# Minibinder substitutions against a DUF6455 family protein

The target was a DUF6455 family protein from Tateyamaria sp., or possibly one domain of it.

Target sequence: MTTNRLKLFAGIVDQMAHTRGVDLEQAALRGDISTDDISDLVLRCAECTQTQTCQNWLVDQVGTVSDTPRYCRNAHAFRALALASARDT

Starting binder sequence: DLKEEKKFFKEMIKEVKKEIKKFEKRFKKGGGFSEEKRRILKKYKKALERFEEKKRKLLEKIKNASSEKLIVPAVIIMFLIEKLLKKLKKLAKN

Predicted starting complex, target first:
């Protein structure tokens, strides 16, 4: 996997976290998520076959949403992260 | 393949160090920031130092291993540092 692809998927994970009301760097600083956990999110995202659909969905979002799209392989992880973030902010 | 990933990681470390030095120089000079802004910038600077230490440890492990899984956390740390630097730039302008 190339560096540019890793940056692409890291950006998607970051945008999805924002739709769930989570600022990834602040969550990492608080200890809500480790850098290893974020790496796992990115690797799962890189295995996703719905990348274009996901990016189109992200472009349309305004504000926060209660859940990720159904096809998101990180849906469980983002739910857990959103709960942790709400508790600590 | 592995050689290119190690080269990329080294390039990213070099770039992040340059950006951190630029921000430390501007942060030290203060530039008329409010006390609240100065406290926030100090917290972000401390956070960048913690991420830099994690990066240094991970780079050492990558020198001794050939796993793509070890390189991915390094890219993520670089990504997080870049996001913090962008936020620092915005805060310093205001």
């Amino acid at each position: 996997m190339t560096t540019n692809r890793l940056k692409l998927f890291a950006g998607i994970v970051d945008q999805m976290a924002h739709t769930r009301g989570v600022d990834l760097e602040q969550a990492a600083l608080r200890g809500d998520i480790s850098t290893d956990d974020i790496s796992d999110l990115v690797l799962r995202c890189a295995e996703c076959t719905q990348t274009q659909t996901c990016q189109n969905w992200l472009v349309d979002q305004v504000g926060t949403v209660s859940d990720t799209p159904r096809y998101c392989r990180n849906a469980h992880a983002f739910r857990a992260l959103a709960l942790a973030s709400a508790r600590d902010t | 393949d592995l050689k290119e990933e190690k080269k990329f990681f080294k390039e990213m470390i070099k770039e992040v160090k340059k950006e951190i030095k630029k921000f430390e120089k501007r942060f030290k000079k203060g530039g008329g920031f409010s006390e609240e802004k100065r406290r926030i910038l100090k917290k972000y600077k401390k956070a960048l130092e913690r991420f830099e230490e994690k990066k240094r440890k991970l780079l050492e492990k990558i020198k001794n291993a050939s796993s793509e899984k070890l390189i991915v956390p390094a890219v993520i740390i670089m990504f997080l540092i870049e996001k913090l630097l962008k936020k620092l730039k915005k805060l310093a302008k205001n």

All structures and binding effects described here were computed rather than measured.

## The binder's third helix

The first design changed binder leucine 80 to phenylalanine and scored level with the start, so it was not kept. The ring lay against target Leu24, Glu25 and Ile38, as the leucine had, suggesting room for either hydrophobic side chain.

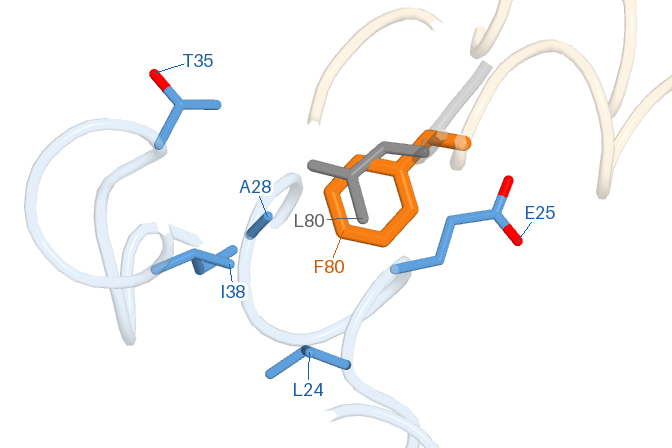
Leucine 80 to phenylalanine near target Leu24, Glu25 and Ile38, with the old side chain gray, the new one orange and target residues blue. Throughout, dashed lines are the polar contacts of just the one model drawn; the text counts only contacts that most of the models share.

Substituting proline 73 to isoleucine was predicted to strengthen binding, and this design became the current lead. Proline had only grazed target Asp36 and Ser39, whereas isoleucine packed against Asp36. Binder Lys69 gained salt bridges to target Asp36 and Asp40, and binder Arg50 reached target Leu29. Replacing proline may have helped the helix settle against the target.

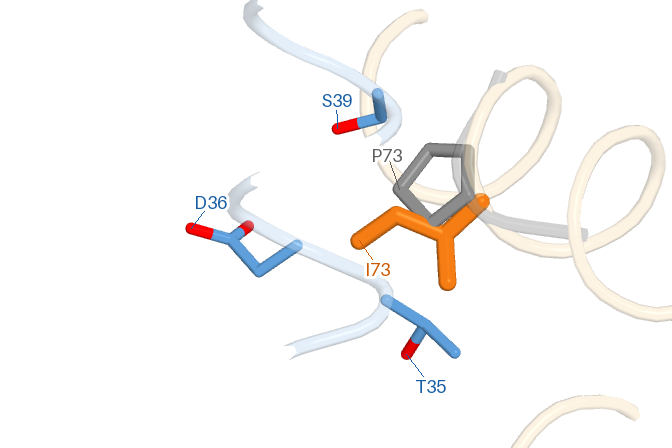
Proline 73 to isoleucine near target Thr35, Asp36 and Ser39.

A design combining phenylalanine 8 to methionine, tyrosine in place of phenylalanine 79, and leucine 80 to phenylalanine outperformed the current lead in silico and replaced it. Binder Tyr79 kept the packing against target Ala10, Gly11 and Asp14 while adding a hydrogen bond to Asp14. Binder Phe80 covered target Leu24 and Ile38 as well as Glu25, and the first helix's Met8 made only faint contact. The hydrogen bond was a plausible contributor, but its effect was not isolated.

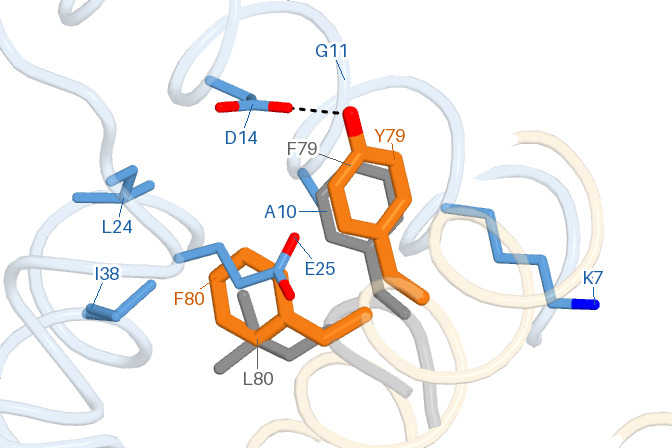
Phenylalanine 79 to tyrosine and leucine 80 to phenylalanine near target Ala10, Asp14, Leu24, Glu25 and Ile38.

## Around target Glu25 and Leu29

Together, alanine 47 to methionine, phenylalanine 51 to asparagine and lysine 87 to glutamine were predicted to weaken binding sharply. Methionine added packing against target Glu25 and Leu29, but the small, polar asparagine gave up the ring's hold on both. The neutral glutamine also lost the lysine's salt bridge to Glu25.

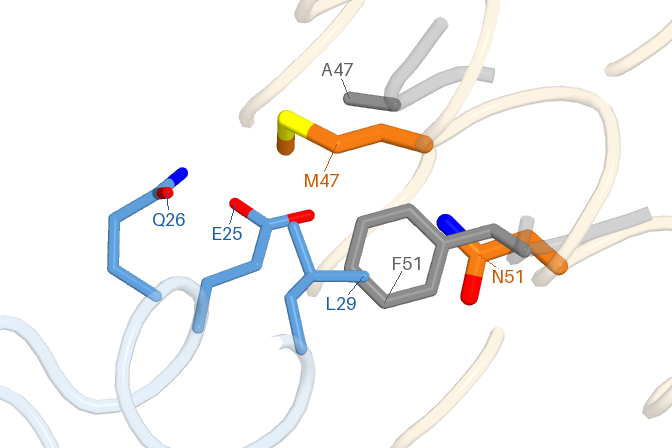
Alanine 47 to methionine and phenylalanine 51 to asparagine near target Glu25, Gln26 and Leu29.

Changing leucine 84 to phenylalanine gave a poorer predicted binder. Leucine had brushed target Glu25, while the ring found no stable contact. Binder Phe51 lost its packing and binder Lys87 its salt bridge, suggesting that the added bulk disturbed its neighbors.

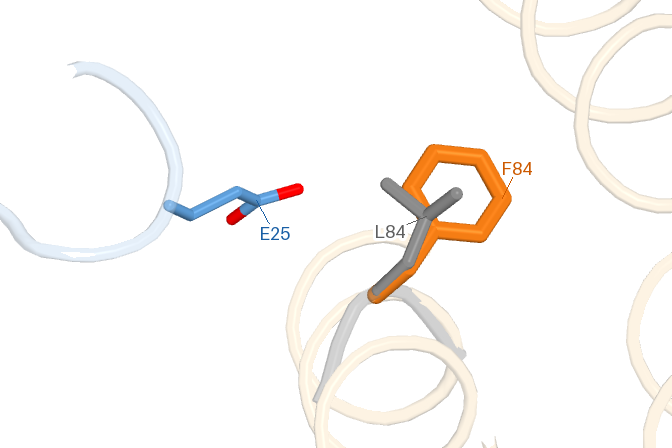
Leucine 84 to phenylalanine near target Glu25.

The design with phenylalanine 51 to aspartate and isoleucine 71 to tryptophan scored far below the current lead and could not be placed reliably on the target. It put a negative charge where a ring had met target Glu25 and Leu29, and a bulky side chain where isoleucine had skimmed target Leu6. Either could have been responsible.

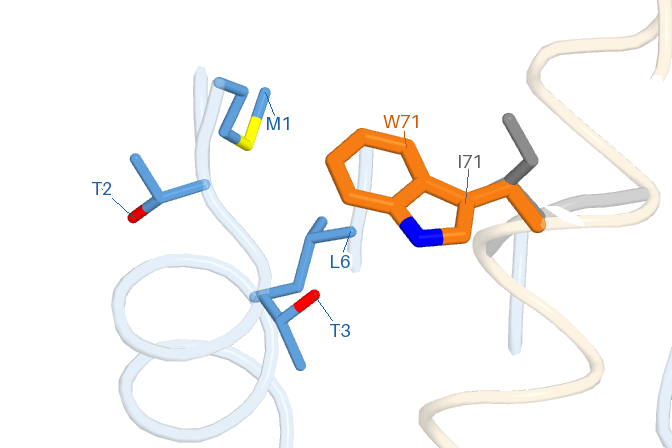
Isoleucine 71 to tryptophan near target Met1, Thr2, Thr3 and Leu6.

## Target Asp36, Asp40 and Asp14

Lysine 69 to methionine, paired with isoleucine 77 to glutamine, was expected to make a much weaker binder. The modelled arrangement was uncertain. Methionine lacked the charge that had paired with target Asp36 and Asp40, and glutamine replaced a hydrophobic side chain lightly touching target Thr35.

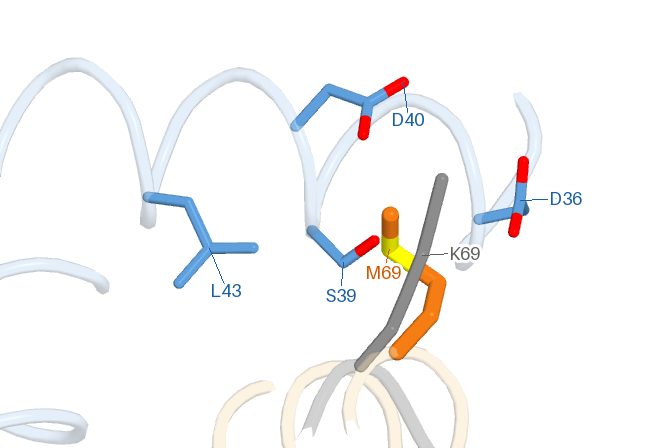
Lysine 69 to methionine, laid onto the earlier design's pose, near target Asp36, Ser39, Asp40 and Leu43.

On its own, lysine 69 to glutamate underperformed by a wide margin in silico. Both salt bridges disappeared, and the new carboxylate sat close to target Asp40. Attraction had probably turned into repulsion.

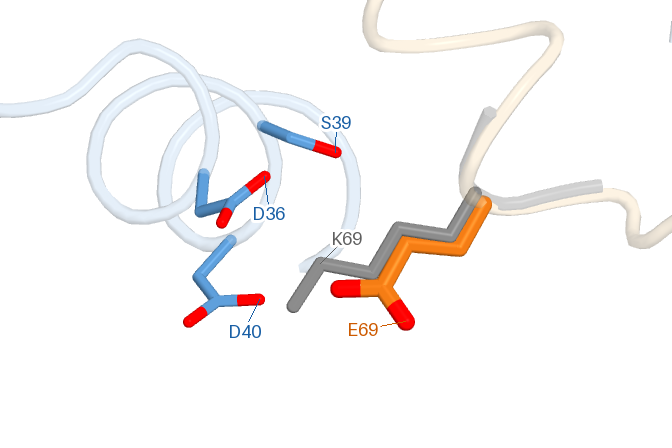
Lysine 69 to glutamate near target Asp36, Ser39 and Asp40.

Combining lysine 69 to tyrosine with isoleucine 73 to leucine also scored far below the current lead, with no dependable binding arrangement. Tyrosine could not supply a positive charge, and leucine altered the shape that had fitted target Thr35 and Asp36. Their effects were not separated.

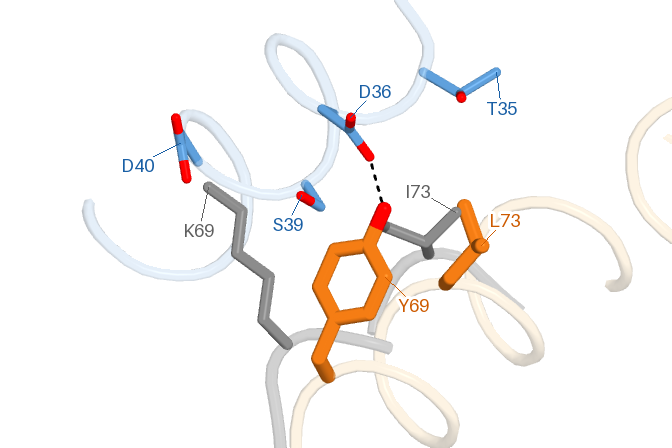
Lysine 69 to tyrosine and isoleucine 73 to leucine near target Thr35, Asp36, Ser39 and Asp40.

The substitution of lysine 83 to proline was predicted to weaken binding severely, and the complex could not be modelled with confidence. Lysine had formed a salt bridge with target Asp14. Proline removed that charge and, lacking a backbone amide hydrogen, probably disrupted the third helix too.

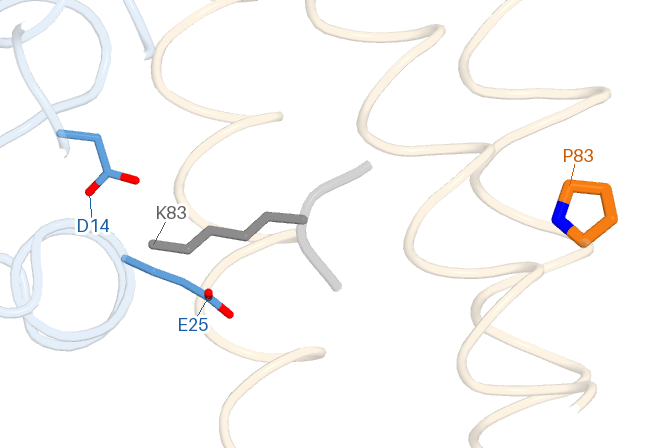
Lysine 83 to proline, laid onto the earlier design's pose, near target Asp14 and Glu25.

## The periphery and the hydrophobic center

Changing glutamate 11 to lysine, in the first helix, gave a better predicted binder, which became the current lead. Neither side chain held a stable contact with the target, so the contacts did not explain the gain. A more positive binder might suit this acidic surface.

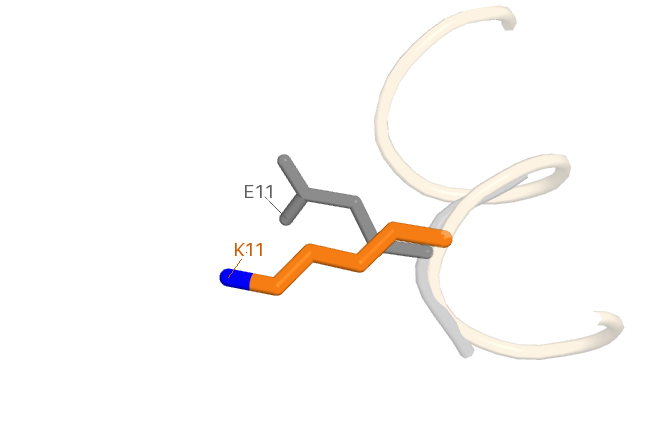
Glutamate 11 to lysine, with no target residue close enough to be drawn.

A design carrying valine 72 to isoleucine and tyrosine 79 to phenylalanine scored far below the current lead. Isoleucine kept target Leu6, Ser39 and Leu43 but lost Val42, while phenylalanine kept its packing but lost the hydrogen bond to target Asp14. The missing hydroxyl, the extra bulk at position 72, or both may have mattered.

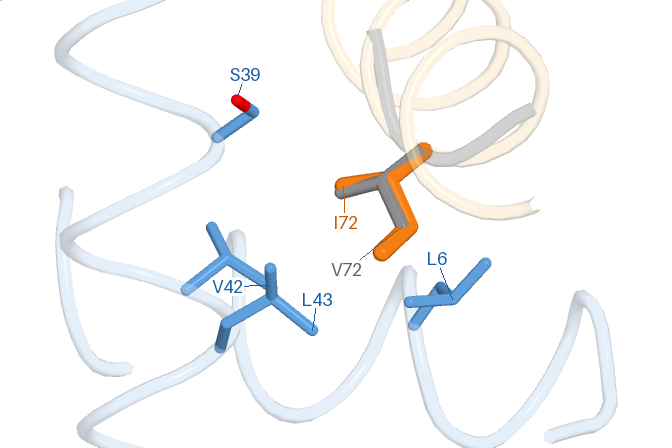
Valine 72 to isoleucine near target Leu6, Ser39, Val42 and Leu43.

Lysine 55 to phenylalanine with isoleucine 71 to valine outperformed the current lead in silico, and both were carried forward. Neither position engaged the target steadily before or after, so any effect was probably indirect. Binder Arg50 gained a hydrogen bond to the backbone of target Leu29, and binder Met8 and Val75 packed against target Thr3, although contacts with target Val42 and Lys7 were lost.

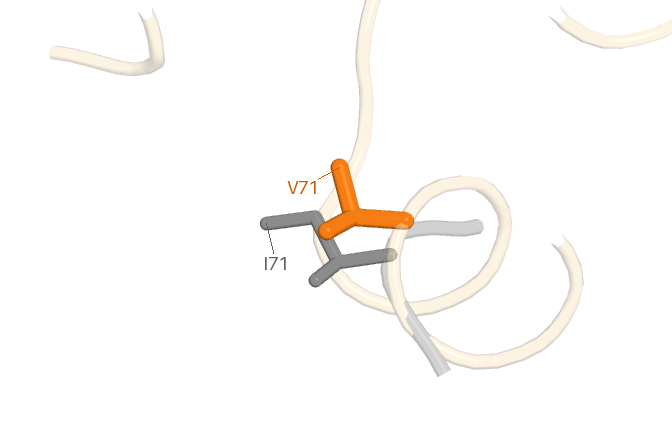
Isoleucine 71 to valine, with no target residue close enough to be drawn.

## Target Leu29 and the Thr35–Val42 stretch

The combination of alanine 47 to tyrosine, phenylalanine 51 to asparagine and isoleucine 73 to proline was expected to be a far weaker binder. Tyrosine packed against target Leu29, but asparagine left the interface and proline only grazed target Thr35 and Ser39. Binder Lys69 lost both salt bridges.

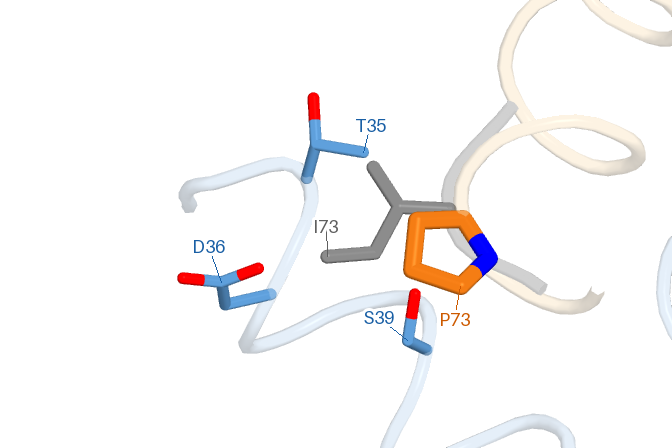
Isoleucine 73 to proline near target Thr35, Asp36 and Ser39.

A design with arginine 39 to lysine, isoleucine 73 to proline and isoleucine 76 to valine scored about the same as the current lead and was not adopted. Binder position 39 stayed out of contact, proline loosened the packing at target Thr35 and Asp36, and valine kept target Ile38 but lost Ser39 and Val42. Binder Lys69 again lost its salt bridges. The contacts did not explain why these losses were tolerated.

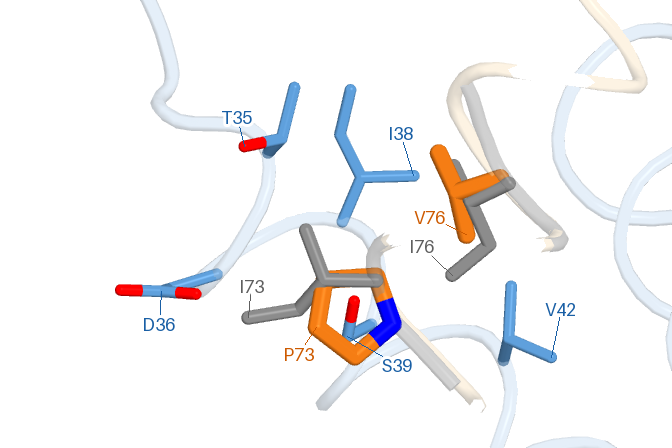
Isoleucine 76 to valine and isoleucine 73 to proline near target Thr35, Asp36, Ile38, Ser39 and Val42.

Pairing phenylalanine 51 to asparagine with isoleucine 76 to valine was predicted to weaken binding. Asparagine abandoned target Glu25 and Leu29, and the shorter valine no longer reached target Val42. Since valine had been tolerated in the preceding design, the lost ring was the likelier cause.

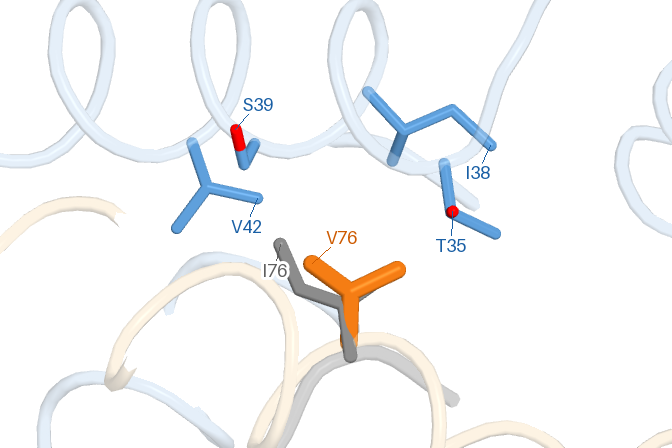
Isoleucine 76 to valine near target Thr35, Ile38, Ser39 and Val42.

## The edges at target Thr3, Lys7 and Ala28

Glutamate 5 to leucine together with lysine 57 to glutamate underperformed in silico. A faint contact with target Thr3 vanished, and binder position 57 stayed clear of the target. Binder Arg50 lost its hydrogen bond, and packing at target Thr3 and Thr35 thinned, suggesting an indirect effect.

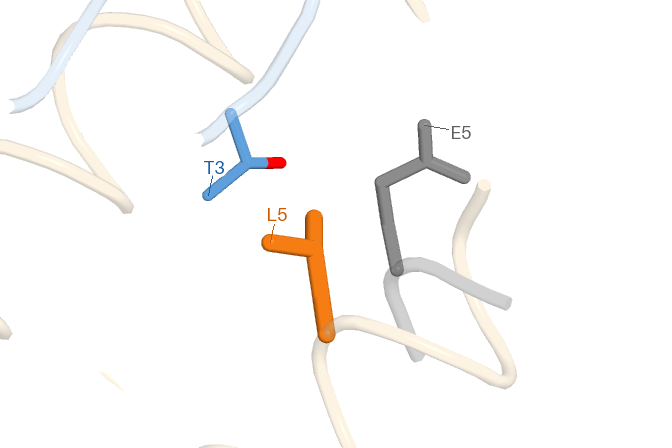
Glutamate 5 to leucine near target Thr3.

Substituting arginine 50 to tyrosine, glutamate 82 to glutamine and lysine 83 to histidine produced a poorer predicted binder. Tyrosine kept the packing against target Leu29 and moved the backbone hydrogen bond to target Ala28. Glutamine, however, lost a salt bridge to target Lys7, and histidine lost those to target Asp14 and Glu25. The missing charge pairs may have accounted for the decline.

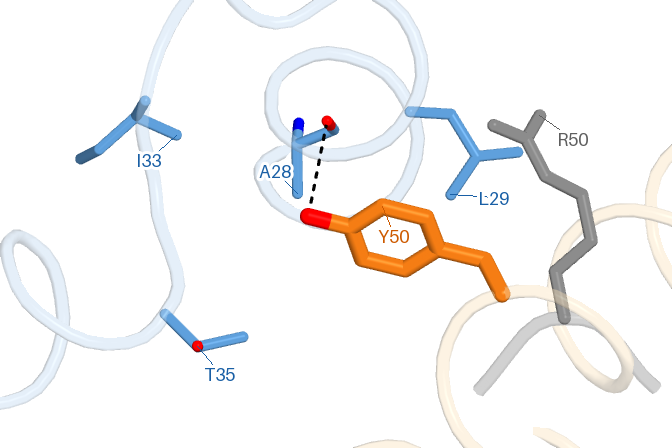
Arginine 50 to tyrosine near target Ala28, Leu29, Ile33 and Thr35.

## What the target favors

The best design overall was the one that introduced Phe55 and Val71 into the binder, retaining Met8, Lys11, Ile73, Tyr79 and Phe80. It scored far above the start, and its interface was predicted with confidence.

Final binder sequence: DLKEEKKMFKKMIKEVKKEIKKFEKRFKKGGGFSEEKRRILKKYKKALERFEEKFRKLLEKIKNASSEKLVVIAVIIMYFIEKLLKKLKKLAKN

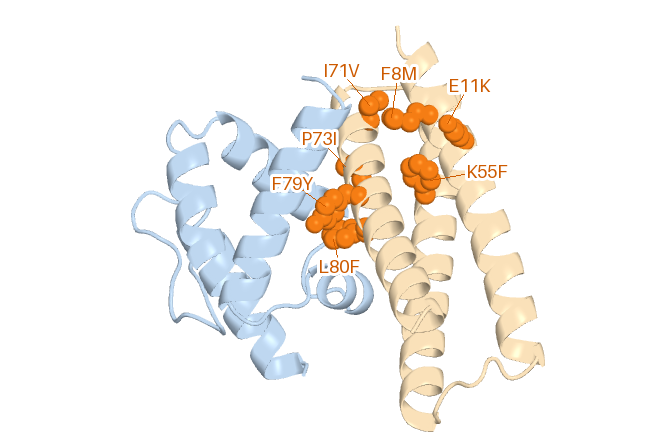
The final complex, with the target pale blue, the binder pale orange and side chains that differ from the start as orange spheres.

The predictions favored a third helix with a hydrophobic center. Binder Val72 and Val75 covered target Leu6, Ile76 met target Ile38 and Val42, and either leucine or phenylalanine at 80 suited target Leu24 and Ile38. Isoleucine at 73 was generally preferred to proline. Aromatic rings were favored at binder position 79, where tyrosine also hydrogen-bonded to target Asp14, and at 51, against target Glu25 and Leu29, though neither was tested alone.

Around this center, the predictions favored complementary charges: binder Lys69 facing target Asp36 and Asp40, Lys83 and Lys87 facing target Asp14 or Glu25, and Glu82 facing target Lys7. The clearest things to avoid were a negative charge at binder position 69, proline at 83 and a bulky ring at 84. Designs with an uncharged residue at 69 or a small polar one at 51 also consistently scored lower, though always alongside other substitutions.